Researcher: The target is the FCP1 homology domain of mitochondrial import inner membrane translocase subunit TIM50, from Yarrowia lipolytica.

Target sequence: PYQRPLTLVIALDDLLVHQEWSREHGWRVAKRPGVDYFLGYLGQYYEIVLFSSQYMANCEKLIMKLDPYHAWFSHVLTREHTTYEDGKLVKDLSLMNRDMGKIIIIDPDTGCTMKQPENSIPIEPWKGTPGDKELVKLIPFLEWL

Starting minibinder: MKKIFEIVRSKEGEGEEEIEKLFGEDIVAFFFPKDDEGNFAILFLKKDSTLKEAIKALKEALQ

Here is the predicted structure of the unmutated complex.
């Protein structure tokens, strides 16, 4: 009966985009190479959940620019959905009402995935480097799962 | 088959076909670039691996 048994939880900052502040230009946002392809392709296989450590008010415009037709992200979670443990904001997957054996999280901030490290796929945080391929190189593995 | 991890310089796609020939049809292989010099980490998994087993093997291959 189910068409997508796995849930893919992904971060916003330094995974899909990189944001920097400057006095001359204010906030500037760059999109990681391959994001559109990653989301569009894997959305056929996964329930994709965006989980940002930012407050919704601070990231909702960016999220709308990333997914203007509400086609990629099945759900959007923000800081209100994190827990605070050991001085860190934690993305506790046990609170998502999903089978723990069917959740994958990708977040370059390993501190926030400390509750379920066995569900976390490592990735280098993206700091705006052109030609980055870290996101797209995961696609064959994620498709196979 | 987490024990069969090796770093191999190969053309993309060419190694995958050869690996299936060598290890049979119950193994899948994934190639992960390690650097800009063309080196790859190769991950071999049994097709019946659980999600946690696959993620653990991926982490070990990327270290």
């Amino acid at each position: 009966p189910y068409q997508r048994p796995l849930t893919l939880v992904i971060a916003l900052d330094d995974l899909l985009v990189h944001q920097e502040w400057s006095r001359e230009h204010g906030w500037r946002v760059a999109k990681r190479p391959g994001v559109d392809y990653f989301l569009g392709y894997l959305g056929q296989y996964y329930e994709i959940v965006l989980f940002s450590s930012q407050y919704m008010a601070n990231c909702e415009k960016l999220i709308m620019k990333l997914d203007p037709y509400h086609a990629w992200f099945s759900h959007v979670l923000t800081r209100e959905h994190t827990t605070y443990e050991d001085g860190k904001l934690v993305k506790d997957l046990s609170l998502m009402n999903r089978d723990m054996g069917k959740i994958i999280i990708i977040d370059p901030d390993t501190g926030c995935t400390m509750k379920q490290p066995e569900n976390s796929i490592p990735i280098e945080p993206w700091k705006g480097t052109p030609g980055d391929k870290e996101l797209v190189k995961l696609i064959p593995f994620l498709e196979w799962l | 088959m987490k024990k069969i991890f090796e770093i191999v310089r190969s053309k993309e796609g060419e190694g995958e076909e050869e690996i299936e020939k060598l290890f049979g049809e119950d193994i899948v292989a994934f190639f992960f670039p390690k650097d800009d010099e063309g080196n790859f980490a190769i991950l071999f998994l049994k097709k019946d691996s659980t999600l946690k087993e696959a993620i653990k093997a991926l982490k070990e291959a990327l270290q």

Modeller: All structures here are predicted, and the binding outcomes are computed from their interfaces rather than measured.

Researcher: What do the binder substitutions L45W in strand 3, K47M in a loop and L58M in helix 2 do?

Modeller: Together they are predicted to destabilize the complex. They add a bulky ring, remove a positive charge and make a hydrophobic side chain more flexible. Neither design is placed reliably on the target, so contacts offer no explanation. The starting design remains the template, the base for further substitutions.

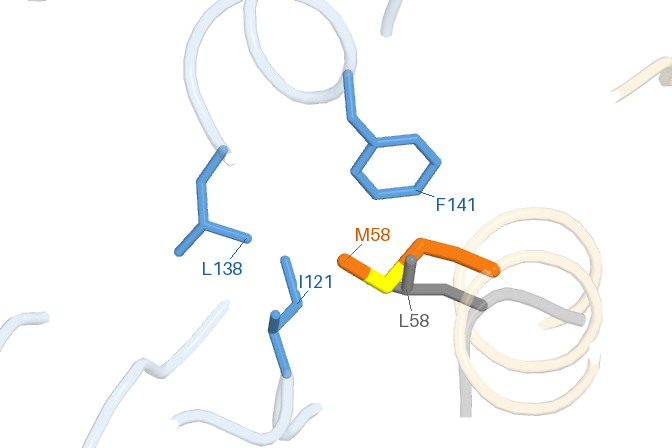
Binder substitution L58M is shown with target I121, L138 and F141, with the old side chain gray, the new one orange and target residues blue. In every panel, a dashed line is a polar contact in that particular model; a bond that most other predictions lack is treated as absent in the text.

Researcher: What about K46I in strand 3, with K52N and K59Y in helix 2?

Modeller: This variant is predicted to diminish binding. Three lysines give way to uncharged residues, but with the docking still uncertain, I cannot tie the loss to any of them.

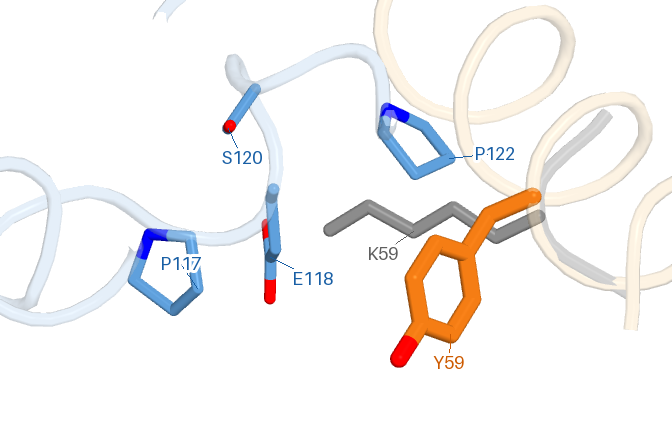
Binder K59Y appears with target P117, E118, S120 and P122.

Researcher: And F30Y and F32M in strand 2, with L43R and K46F in strand 3?

Modeller: These are predicted to destabilize the complex. Arginine puts a charge where the sheet has a hydrophobic residue, which might be costly, but it comes with other changes and without a dependable binding geometry.

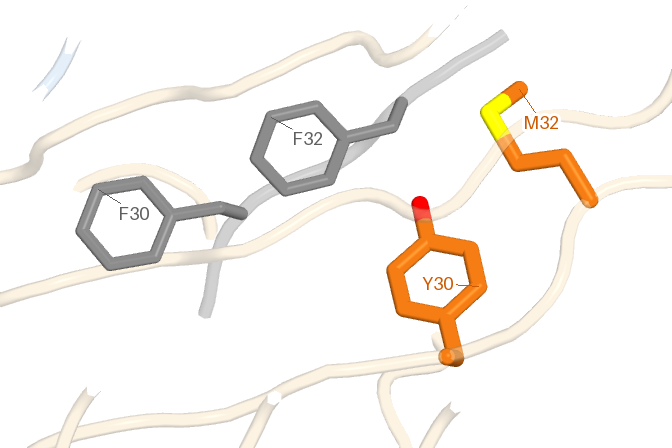
Binder F30Y and F32M are shown with the old binder laid onto the new pose.

Researcher: How does the loop substitution E12I fare?

Modeller: It is predicted to boost binding slightly, and this variant becomes the template. The binder now has a credible placement, yet I12 makes no lasting contact with the target. Any benefit from trading a charged side chain for a branched hydrophobic one is presumably indirect.

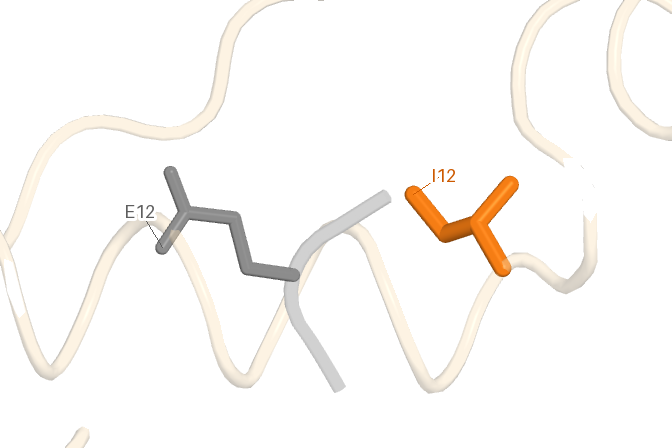
Binder E12I is shown with the old binder superimposed on the new pose.

Researcher: What happens with D36Q, in another loop?

Modeller: Predicted binding stays about the same, so the template keeps D36. The aspartate only grazes target K133, and the neutral glutamine finds no regular partner. Elsewhere, binder M1 settles against target Y41, I139 and P140, while binder F32 leaves target F141 and the backbone of binder P33 loses its hydrogen bond to target K137. These shifts may offset each other.

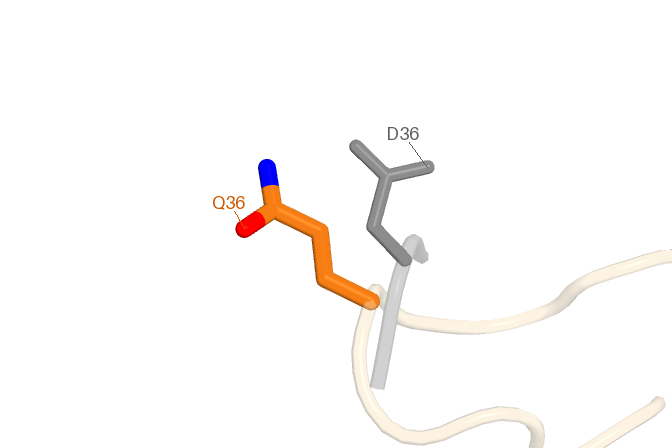
Binder D36Q is shown with the old binder overlaid on the new pose.

Researcher: What of K3E in a loop, S10A in strand 1 and I27V in strand 2?

Modeller: The complex is predicted to be about as stable as before, and the template stands. The charge reversal, lost hydroxyl and shortened side chain all fall at positions without persistent target contacts, before or after.

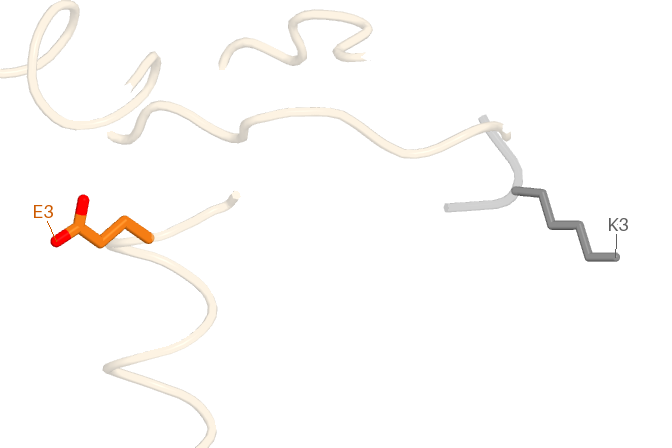
Binder K3E appears with the old binder aligned to the new pose.

Researcher: And M1K, at the binder's N-terminus?

Modeller: That is predicted to diminish binding. With lysine, the binder no longer has a reliable placement. M1 has no consistent target partner in the template, so its contacts do not explain the loss.

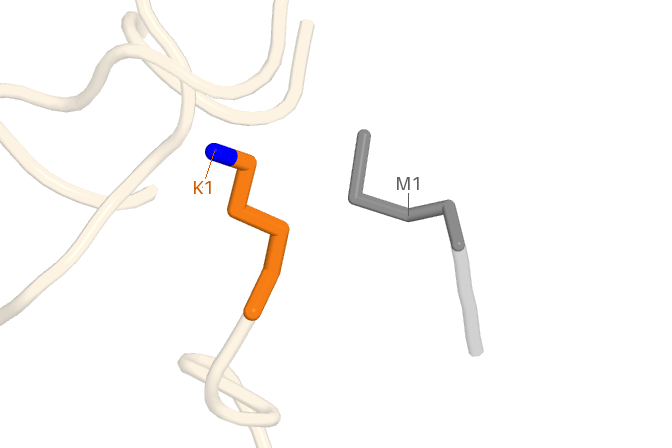
Binder M1K is shown with the old binder fitted onto the new pose.

Researcher: What does F5Y in strand 1 do?

Modeller: It leaves predicted binding essentially unchanged and is not kept. Unlike the phenylalanine, the tyrosine rests against target P140, and binder I4 meets target K137 and P140. However, the backbone hydrogen bond from binder P33 to target K137 disappears, perhaps cancelling the added packing.

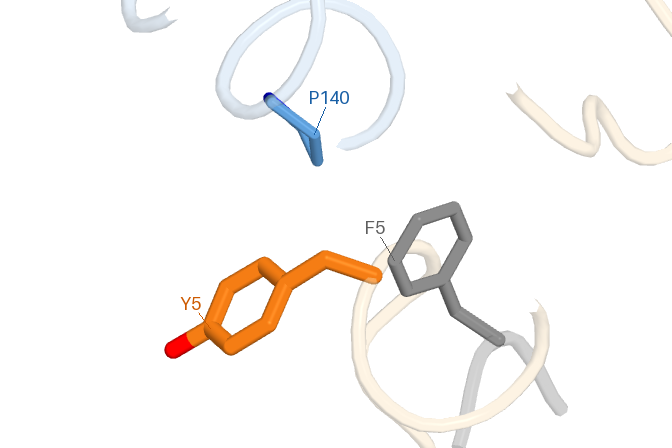
Binder F5Y appears with target P140, with the old binder laid onto the new pose.

Researcher: How about F30G and F32D in strand 2, K47I in a loop and I55Q in helix 2?

Modeller: The combination is predicted to destabilize the complex, and its docking becomes uncertain. In the template, binder F30 lies against target P140, F141 and W144, binder F32 against target F141, and binder I55 against target N119 and I121. Binder K47 just brushes target W144. Removing the rings and adding polar groups probably suits this largely hydrophobic surface poorly, though no single substitution can be blamed.

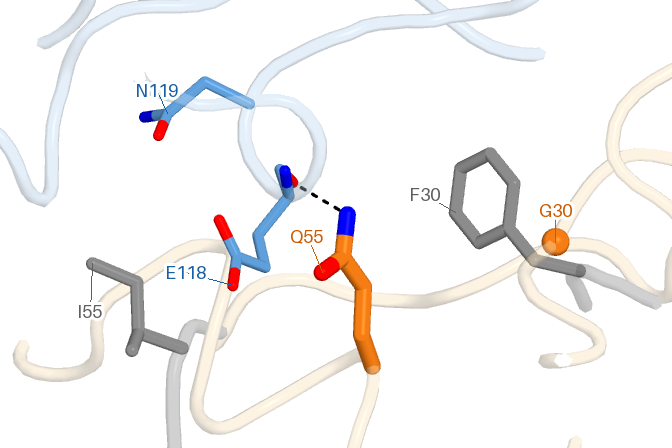
Binder I55Q and F30G appear with target E118 and N119, with the old binder overlaid on the new pose.

Researcher: What follows from I19L in helix 1, F23P in a loop, K46P in strand 3 and K52Q in helix 2?

Modeller: Little change in binding is predicted, though the placement becomes doubtful, and the template stays. There, binder K52 packs and forms a salt bridge with target E118, binder K46 skims target W144, and binder I19 and F23 have no steady partners. Glutamine cannot form that salt bridge and proline tends to disrupt strands, so the even outcome is unexplained.

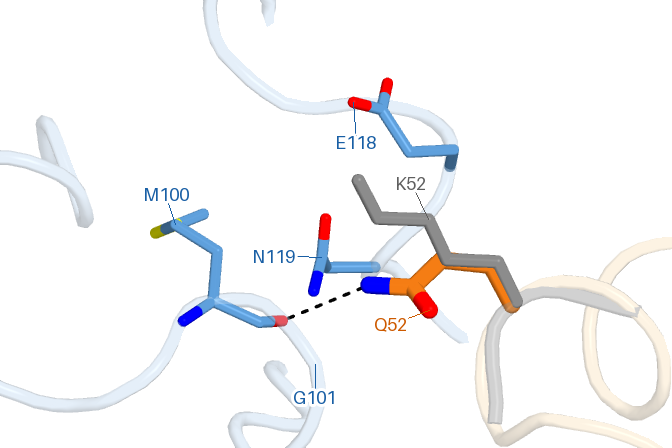
Binder K52Q is shown with target M100, G101, E118 and N119.

Researcher: And S10A in strand 1, G24S in a loop and E53Q in helix 2?

Modeller: Predicted stability is about level, and the variant is set aside. None of these positions consistently touches the target in the template, and the variant's pose is too uncertain to supply new contacts.

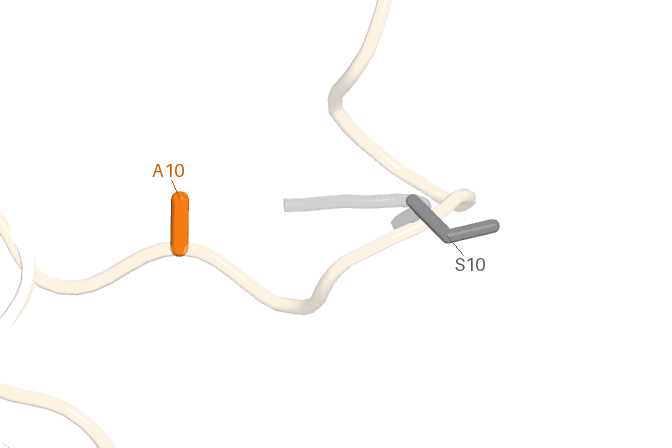
Binder S10A is shown with the old binder superimposed on the new pose.

Researcher: What about V28L and F30V in strand 2, with L58Y in helix 2?

Modeller: They are predicted neither to boost nor to diminish binding appreciably, so the template holds. Binder L28 keeps valine's contact with target W144. The smaller V30 also touches that tryptophan but loses target P140 and F141, while the larger Y58 adds target L138 to I121 and F141.

Elsewhere, binder E16 gains target W144 as binder L45 loses it. Binder F32 and P33 pick up target P140, giving up, respectively, packing with target F141 and the hydrogen bond to target K137. Packing seems redistributed without a net gain.

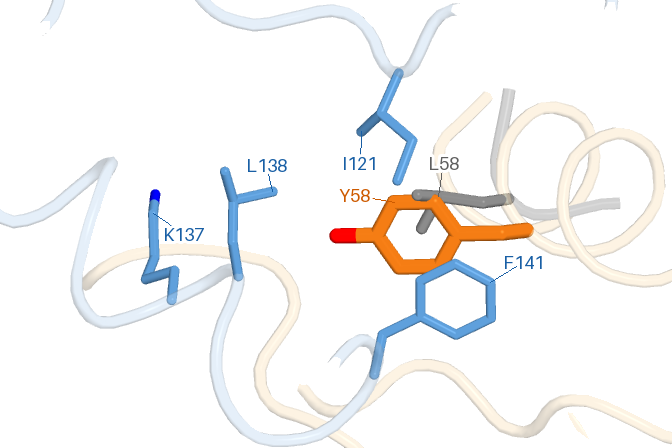
Binder L58Y appears with target I121, K137, L138 and F141.

Researcher: How do the loop substitutions G15N, F23L and G24S fare?

Modeller: They are predicted to stabilize the complex, and all three enter the template. None holds a target contact before or after. Binder K47 now lies against target W144, while binder F32 loses target F141. Replacing glycines may restrict the loops and help position the binding face, but that is an inference, and F23L could also contribute.

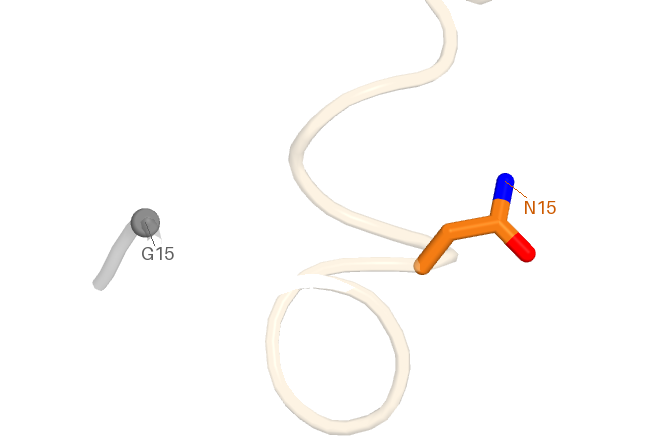
Binder G15N is shown with the old binder aligned to the new pose.

Researcher: What does L51V in helix 2 change?

Modeller: Predicted binding hardly moves, so the template keeps L51. Leucine touches target K102, I104 and L145, whereas the shorter valine touches target L6 and I104. Binder K3 also gains target P140 and E143, and binder F32 regains target F141. The site appears to accept either aliphatic side chain.

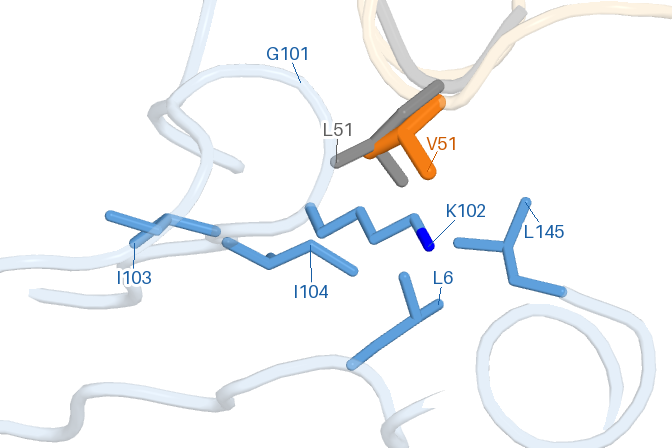
Binder L51V is shown with target L6, K102, I104, L145 and their neighbours.

Researcher: And K3E in a loop, S10A in strand 1, I42V in strand 3 and E53Q in helix 2?

Modeller: This variant is predicted to boost binding greatly and becomes the template. None of the four positions steadily contacts the target, before or after. Binder L62 gains packing with target P122, while binder P33 leaves target K137 and binder K59 loses a hydrogen bond to the backbone of target S120. Those shifts do not readily explain so large a gain.

Only I42V is absent from the earlier neutral variants, but the template and the combination also differ, so it cannot take sole credit.

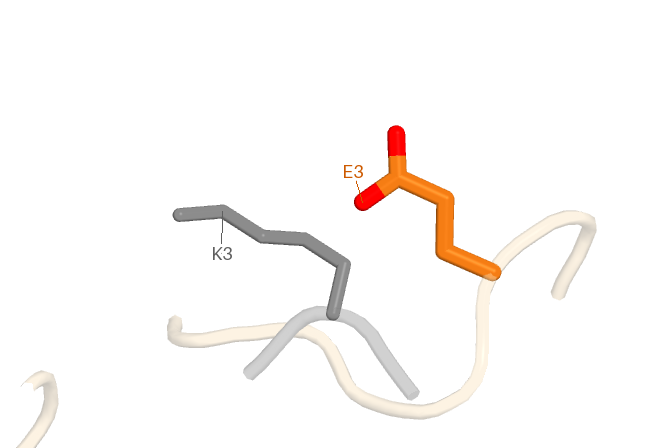
Binder K3E appears with the old binder fitted onto the new pose.

Researcher: Which design is best overall?

Modeller: That variant, which is predicted to bind far better than the start. It carries K3E, S10A, E12I, G15N, F23L, G24S, I42V and E53Q.

Final sequence: MKEIFEIVRAKIGENEEEIEKLLSEDIVAFFFPKDDEGNFAVLFLKKDSTLKQAIKALKEALQ

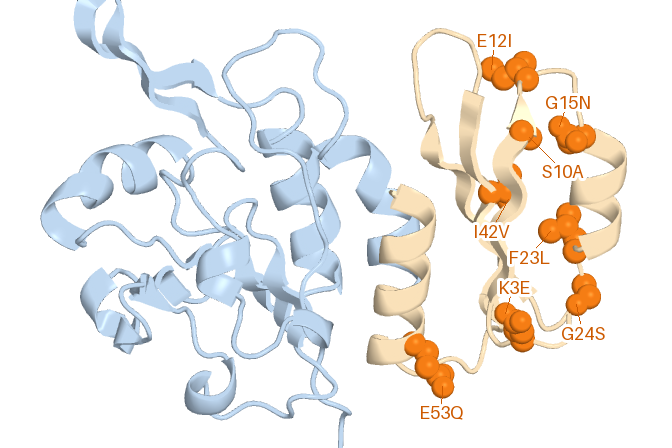
The whole final complex shows the target in pale blue and the binder in pale orange, with side chains that differ from the start as orange spheres.

Researcher: What does this target want from a binder?

Modeller: The predictions favor hydrophobic cover for the target helix bearing P140, F141 and W144. In the confidently modelled final interface, binder F30 spans that patch. Binder V28, L45 and K47, probably through its long carbon chain, meet target W144, while binder L43, A54 and L58 meet target F141.

Along binder helix 2, they favor aliphatic side chains: L51 against target K102, I104 and L145, I55 against target N119 and I121, L58 against target I121, and L62 against target P122. Lysines supply polar contacts, with binder K52 forming a salt bridge to target E118 and binder K59 hydrogen bonding to the backbone of target P117, though neither is shown to be essential.

Hydrophobic exchanges appear tolerated at binder position 51, and at 28, 30 and 58 together. The predictions disfavor lysine at binder position 1, and the combination that strips the rings from 30 and 32 while making 55 polar. Every retained substitution lacks a steady target contact, so they favor preserving the hydrophobic face while varying the loops and framework around it.